# A nanobody against a Nocardioides DUF1795 protein

The surface covered by this nanobody consisted of an acidic helix, the loop leading into it, and the neighbouring strands, which presented aliphatic and aromatic side chains. The target was a DUF1795 domain-containing protein from unclassified Nocardioides, possibly a single domain of it. All structures and binding outcomes here were predicted by computer, not measured.

Target sequence: MTTENAPTWANVTLSDLLLSLQVPDGWEAEPEEYAVTLRGPSDEDYTPTVTLQEGEPEEPGHDWWLDFTEQIVGHLIDSSPGFELVGQREFRLSSLDAEVYAVTAHWESADPRVPETTQLQAWIWAGSTRMYSFSASTSVAHEERDLPVFDHMLDSVRLLPARP

Starting nanobody: EVQLVESGGGLVQAGESLRLSCAASGSGLNPFFMGWYRQPPGKQREGVAAIILDKFPLYAESVKGRFAISKANAKNTVYLQMNSLRPEDTAVYYCKVRSGSTSYWGQGTQVTVSS

Numbering runs sequentially along each chain and follows no antibody scheme. In the starting model, the binder's CDR1 and CDR3 faced the helix, while CDR2 reached across to the strands. Each round was built on, and compared with, the working design, the best found up to that point.

## 1. Position 103

With S to T at position 103, the binder was predicted to hold the target about as firmly. This CDR3 residue only grazed target E70, before and after. Threonine kept the hydroxyl and added a methyl group that apparently found little to do. Serine stayed.

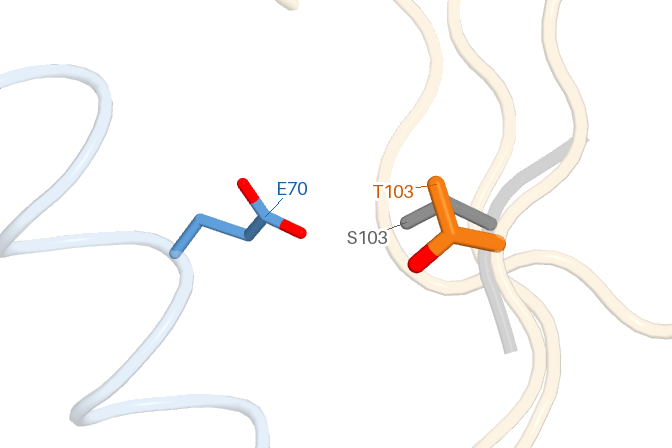
S to T at position 103 beside target E70, with the old side chain in gray, the new in orange and target residues in blue. Each close-up shows one of several predicted models, with close polar atoms joined by dashes; the text goes by what most predictions agree on, which may be fewer bonds.

## 2. Position 57

As a result of P to S at position 57, predicted affinity increased, and this variant became the working design. The CDR2 proline had made a backbone hydrogen bond to target Q88, whereas serine made no lasting contact.

The binder shifted, however. Its F33 reached target L66, L53 reached V103, and K55 reached L85. Binder F56 left L85 and G87, and the salt bridge from binder K64 to target E90 broke. Removing proline's backbone constraint may have let the loop settle more favorably.

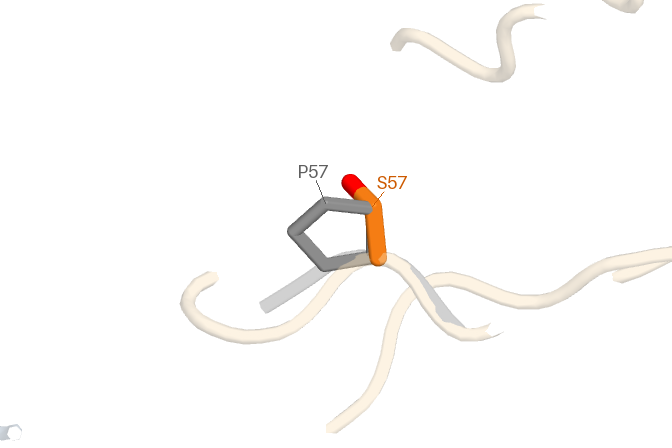
P to S at position 57, with the old binder laid onto the new pose and no target residue near enough to draw.

## 3. Position 33

Against the working design, the variant with F to W at position 33 lost on predicted affinity. In CDR1, phenylalanine had rested against target L66 and E70, but tryptophan kept only E70. CDR2 also slipped back toward its starting contacts, with binder L53 leaving target V103 and F56 returning to L85 and G87. In this setting, the larger ring seemed to undo the previous rearrangement, and it was not kept.

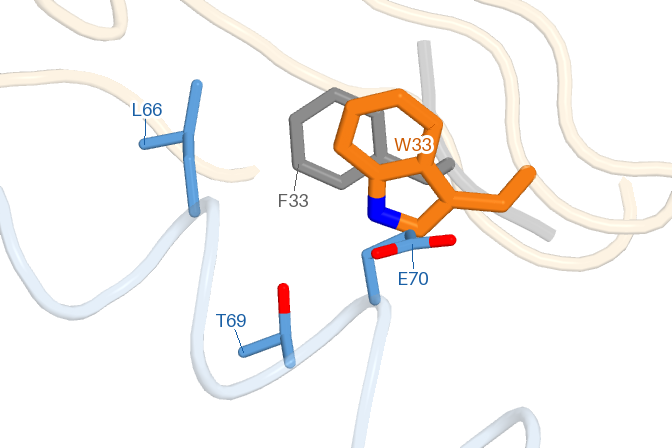
F to W at position 33, with target L66, T69 and E70.

## 4. Position 100

Changing G to V at position 100 greatly impaired predicted binding. The CDR3 glycine had only brushed target D78, and with valine the binder could not be placed reliably. So light a contact did not explain the loss, though this version of the binder may have relied on glycine's backbone freedom. Glycine stayed.

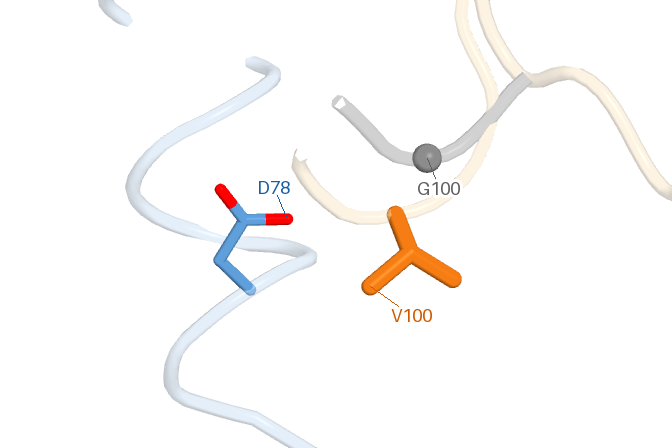
G to V at position 100, near target D78.

## 5. Position 100

With G to N at position 100, the binder was predicted to hold the target far less firmly, and the change was discarded. Asparagine could in principle have hydrogen-bonded to target D78, but no dependable complex emerged. Since polar and nonpolar replacements had fared alike, loop shape seemed a likelier cause than side-chain polarity.

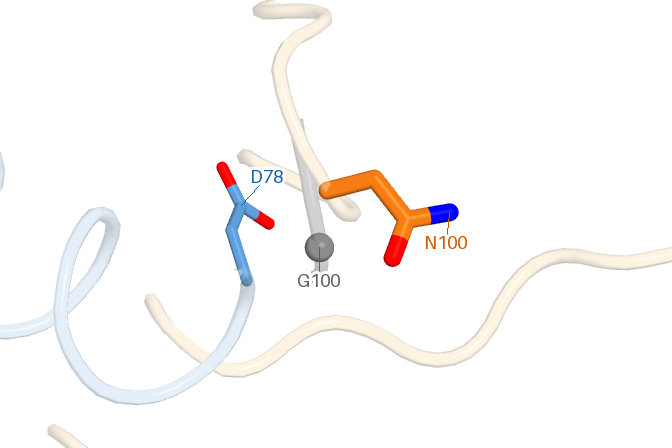
G to N at position 100, near target D78.

## 6. Position 56

As a result of F to Y at position 56, predicted affinity fell sharply. This CDR2 phenylalanine had nestled among target Q88, Y101, A102, V103 and W123 on the strands. With tyrosine, the binder's placement became uncertain. A close-fitting, largely nonpolar site may have offered neither room nor a partner for the hydroxyl. Phenylalanine was retained.

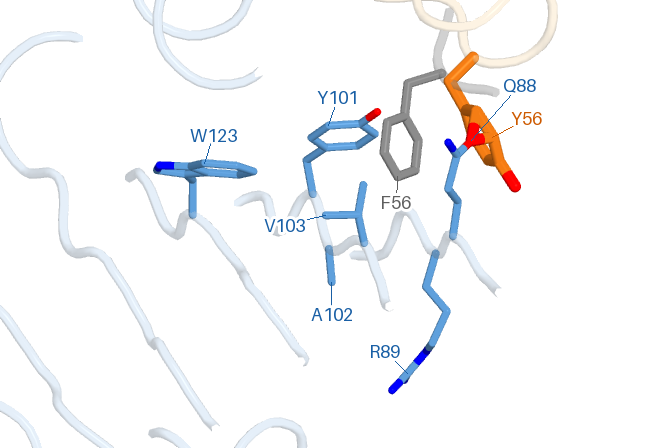
F to Y at position 56, among target Q88, R89, Y101, A102, V103 and W123.

## 7. Positions 31, 55 and 100

The variant combining P to I at position 31, K to E at position 55 and G to V at position 100 won on predicted affinity by a wide margin. All three changes entered the working design.

Position 31, in CDR1, made no lasting contact in either form. In CDR2, E55 kept lysine's contacts with target L85 and Q88 and added a hydrogen bond to Q88, whose amide can donate to a carboxylate. V100 brushed target I77 as well as D78. Elsewhere, binder I52 and L53 reached target W123, L53 left V73, and F32 traded V73 and G74 for F83.

No single change could be credited. Valine at position 100 had been costly alone, so its effect evidently depended on its companions.

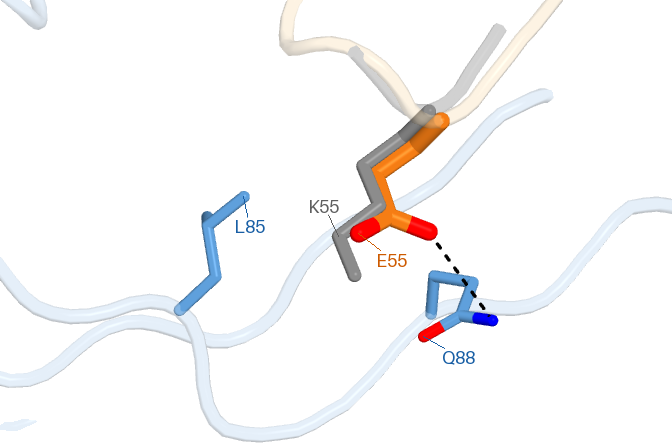
K to E at position 55, with target L85 and Q88.

## 8. Position 58

Changing L to A at position 58 severely weakened predicted binding. The CDR2 leucine had lain against target W65, Y101 and W125, an aromatic cluster where helix met strands. The alanine variant had no trustworthy placement, probably because a methyl group could not fill that hydrophobic space. Leucine stayed.

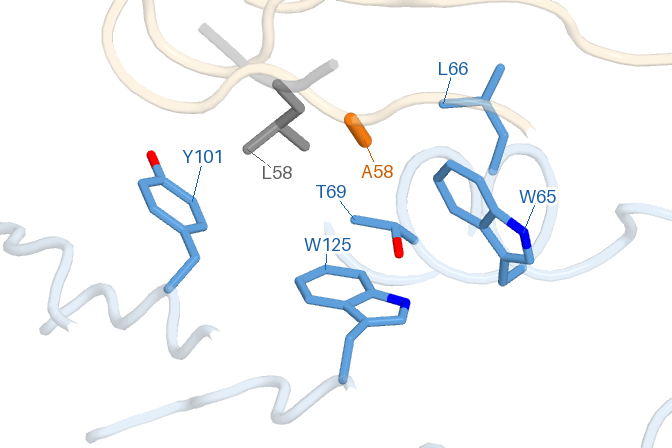
L to A at position 58, with target W65, L66, T69, Y101 and W125.

## 9. Position 33

With F to W at position 33, the binder was predicted to hold the target more firmly, and the change joined the working design. Tryptophan kept phenylalanine's contacts with target L66 and E70, extended to T69 and V73, and hydrogen-bonded to T69, plausibly through its ring NH.

The framework adjusted too. Binder R45 formed a salt bridge with target D63, Y37 also met D63, and E46 moved from an unfavorable approach to that acid into contact with H62. Binder A50 and I52 lost target L66 and V73, respectively. The same change had lost in round 3, so the changes from round 7 had presumably positioned the binder to accommodate the larger ring.

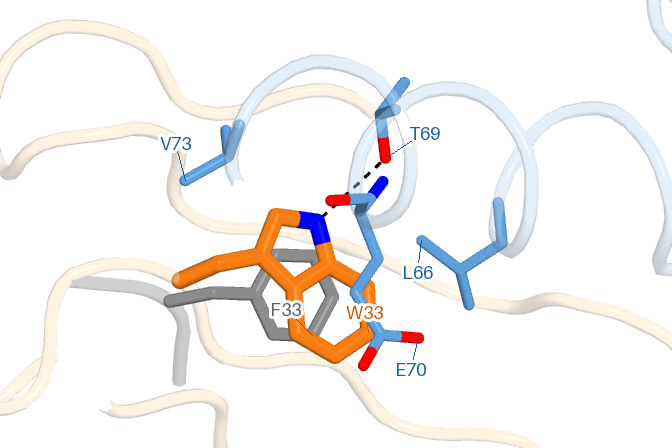
F to W at position 33, with target L66, T69, E70 and V73.

## 10. Position 56

As a result of F to W at position 56, predicted affinity dropped steeply, and phenylalanine stayed. It had contacted target Q88, R89, Y101, A102 and V103, whereas tryptophan touched only Y101 and W123. The salt bridge from binder R45 to target D63 and a backbone hydrogen bond from binder G47 to target H62 also vanished. The bulkier ring apparently could not seat itself and disturbed distant parts of the interface.

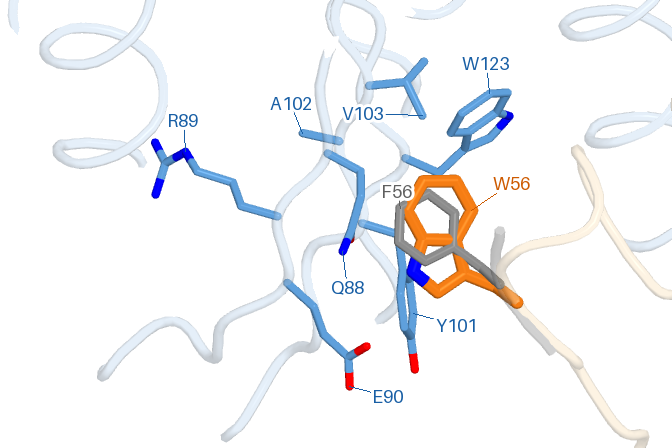
F to W at position 56, among target Q88, R89, E90, Y101, A102, V103 and W123.

## 11. Positions 52, 53 and 96

The variant with I to F at position 52, L to W at position 53 and K to R at position 96 lost heavily on predicted affinity. In CDR2, I52 had touched target T69 and W123, and L53 had touched V73, L85 and V103. In CDR3, K96 had formed a salt bridge with target E70.

The variant gave no reliable complex and was set aside. Enlarging adjacent hydrophobic residues may have crowded the junction of helix and strands, but the three changes could not be separated.

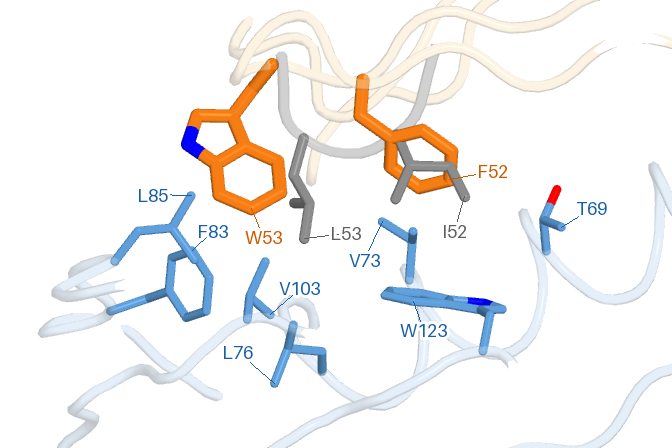
L to W at position 53 and I to F at position 52, laid onto the earlier design's pose, with target T69, V73, L76, F83, L85, V103 and W123.

## 12. Position 101

Changing S to I at position 101 greatly impaired predicted binding and was not kept. The CDR3 serine had made a backbone hydrogen bond to target D78, and with isoleucine the binding mode was unresolved. A branched, nonpolar side chain may have distorted the loop or sat poorly beside the carboxylate.

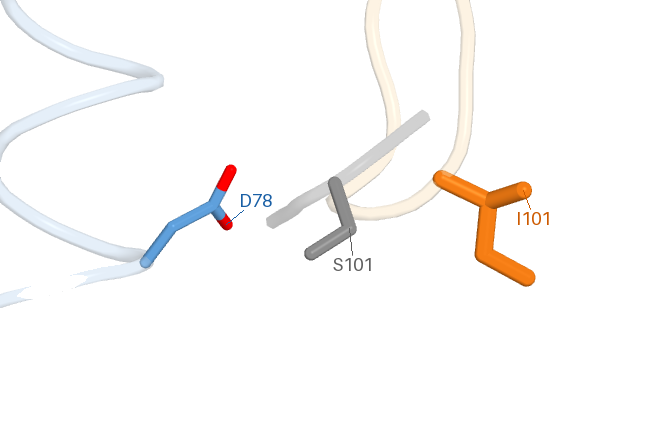
S to I at position 101, near target D78.

## 13. Position 32

With F to W at position 32, the binder was predicted to hold the target far less firmly. The CDR1 phenylalanine had leaned on target I77, toward the end of the helix, and the tryptophan variant could not be positioned with any certainty. Extra bulk may not have fitted, although the old contact alone did not explain so large a loss. Phenylalanine stayed.

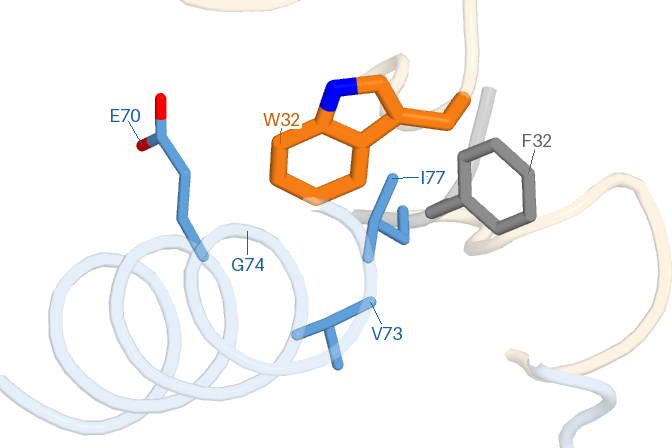
F to W at position 32, with target E70, V73, G74 and I77.

## 14. Positions 52, 55 and 56

As a result of I to V at position 52, E to S at position 55 and F to L at position 56, predicted affinity decreased greatly. V52 kept target T69 and gained a backbone hydrogen bond to Q88, but lost W123. S55 hydrogen-bonded to Q88 without glutamate's contacts with L85 and V103. L56 retained only Q88 and Y101.

Together, the smaller side chains seemed to leave the strands poorly covered, and the framework links to target H62 and D63 from binder G47 and R45 broke. None of the changes was kept.

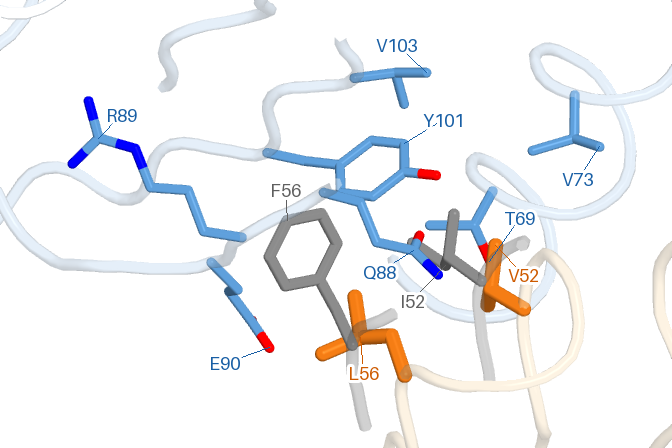
F to L at position 56 and I to V at position 52, with target T69, V73, Q88, R89, E90, Y101 and V103.

## 15. Position 56

Against the working design, the variant with only F to L at position 56 lost by a wide margin on predicted affinity. Leucine kept target Q88, R89 and Y101 but missed A102 and V103. Helix contacts also shuffled, with binder W33 leaving target V73 and F32 reaching it. This change alone thus sufficed for a large loss like that of round 14, suggesting that hydrophobicity could not replace the ring's shape and reach. Phenylalanine stayed.

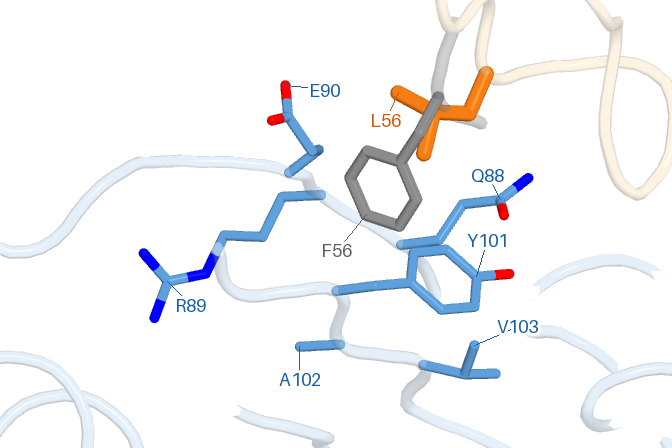
F to L at position 56, among target Q88, R89, E90, Y101, A102 and V103.

## 16. Position 56

Changing F to S at position 56 severely reduced predicted binding and was rejected. A small polar residue replaced the ring that had spanned the target's strands from Q88 to V103, and no credible placement remained. Serine presumably left the site largely empty.

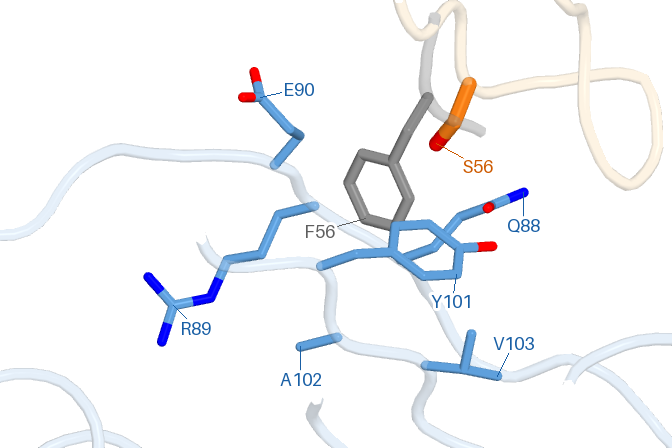
F to S at position 56, among target Q88, R89, E90, Y101, A102 and V103.

## What this target wants from a binder

The best design came from round 9, with a confidently modelled interface and far stronger predicted binding than the start. It carried I31, W33, E55, S57 and V100.

Final nanobody: EVQLVESGGGLVQAGESLRLSCAASGSGLNIFWMGWYRQPPGKQREGVAAIILDEFSLYAESVKGRFAISKANAKNTVYLQMNSLRPEDTAVYYCKVRSVSTSYWGQGTQVTVSS

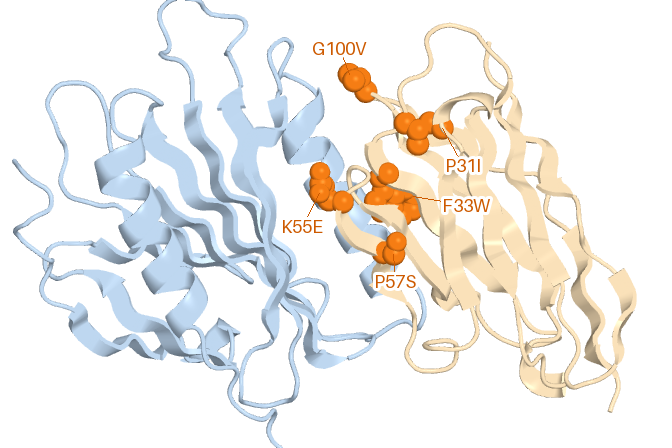
The final complex, with the target pale blue, the binder pale orange, and side chains that differ from the start as orange spheres.

On the strands, the predictions favored a closely fitted, hydrophobic CDR2. Binder position 56 needed phenylalanine, since larger, smaller and more polar replacements all lost heavily. Position 58 needed leucine's bulk against target Y101 and W125. I52 and L53 covered the junction with the helix, and E55 lay against target L85, Q88 and V103, although these three were never varied singly.

On the helix, they favored phenylalanine at binder position 32 against target I77, and tryptophan at 33 bonded to target T69, the latter only once I31, E55 and V100 were present. Basic and polar binder residues met the target's acids: R45 with D63, Y37 with D67, K96 and S103 with E70, R98 and the backbone of S101 with D78, and K64 with E99 on the strands. Most of these pairings were not tested individually.

The predictions argued against proline at position 57, extra bulk at 32, a branched hydrophobic residue at 101, the combined enlargement of 52, 53 and 96, and replacing glycine at 100 in isolation. At positions 33 and 100, what they favored depended on the rest of the binder.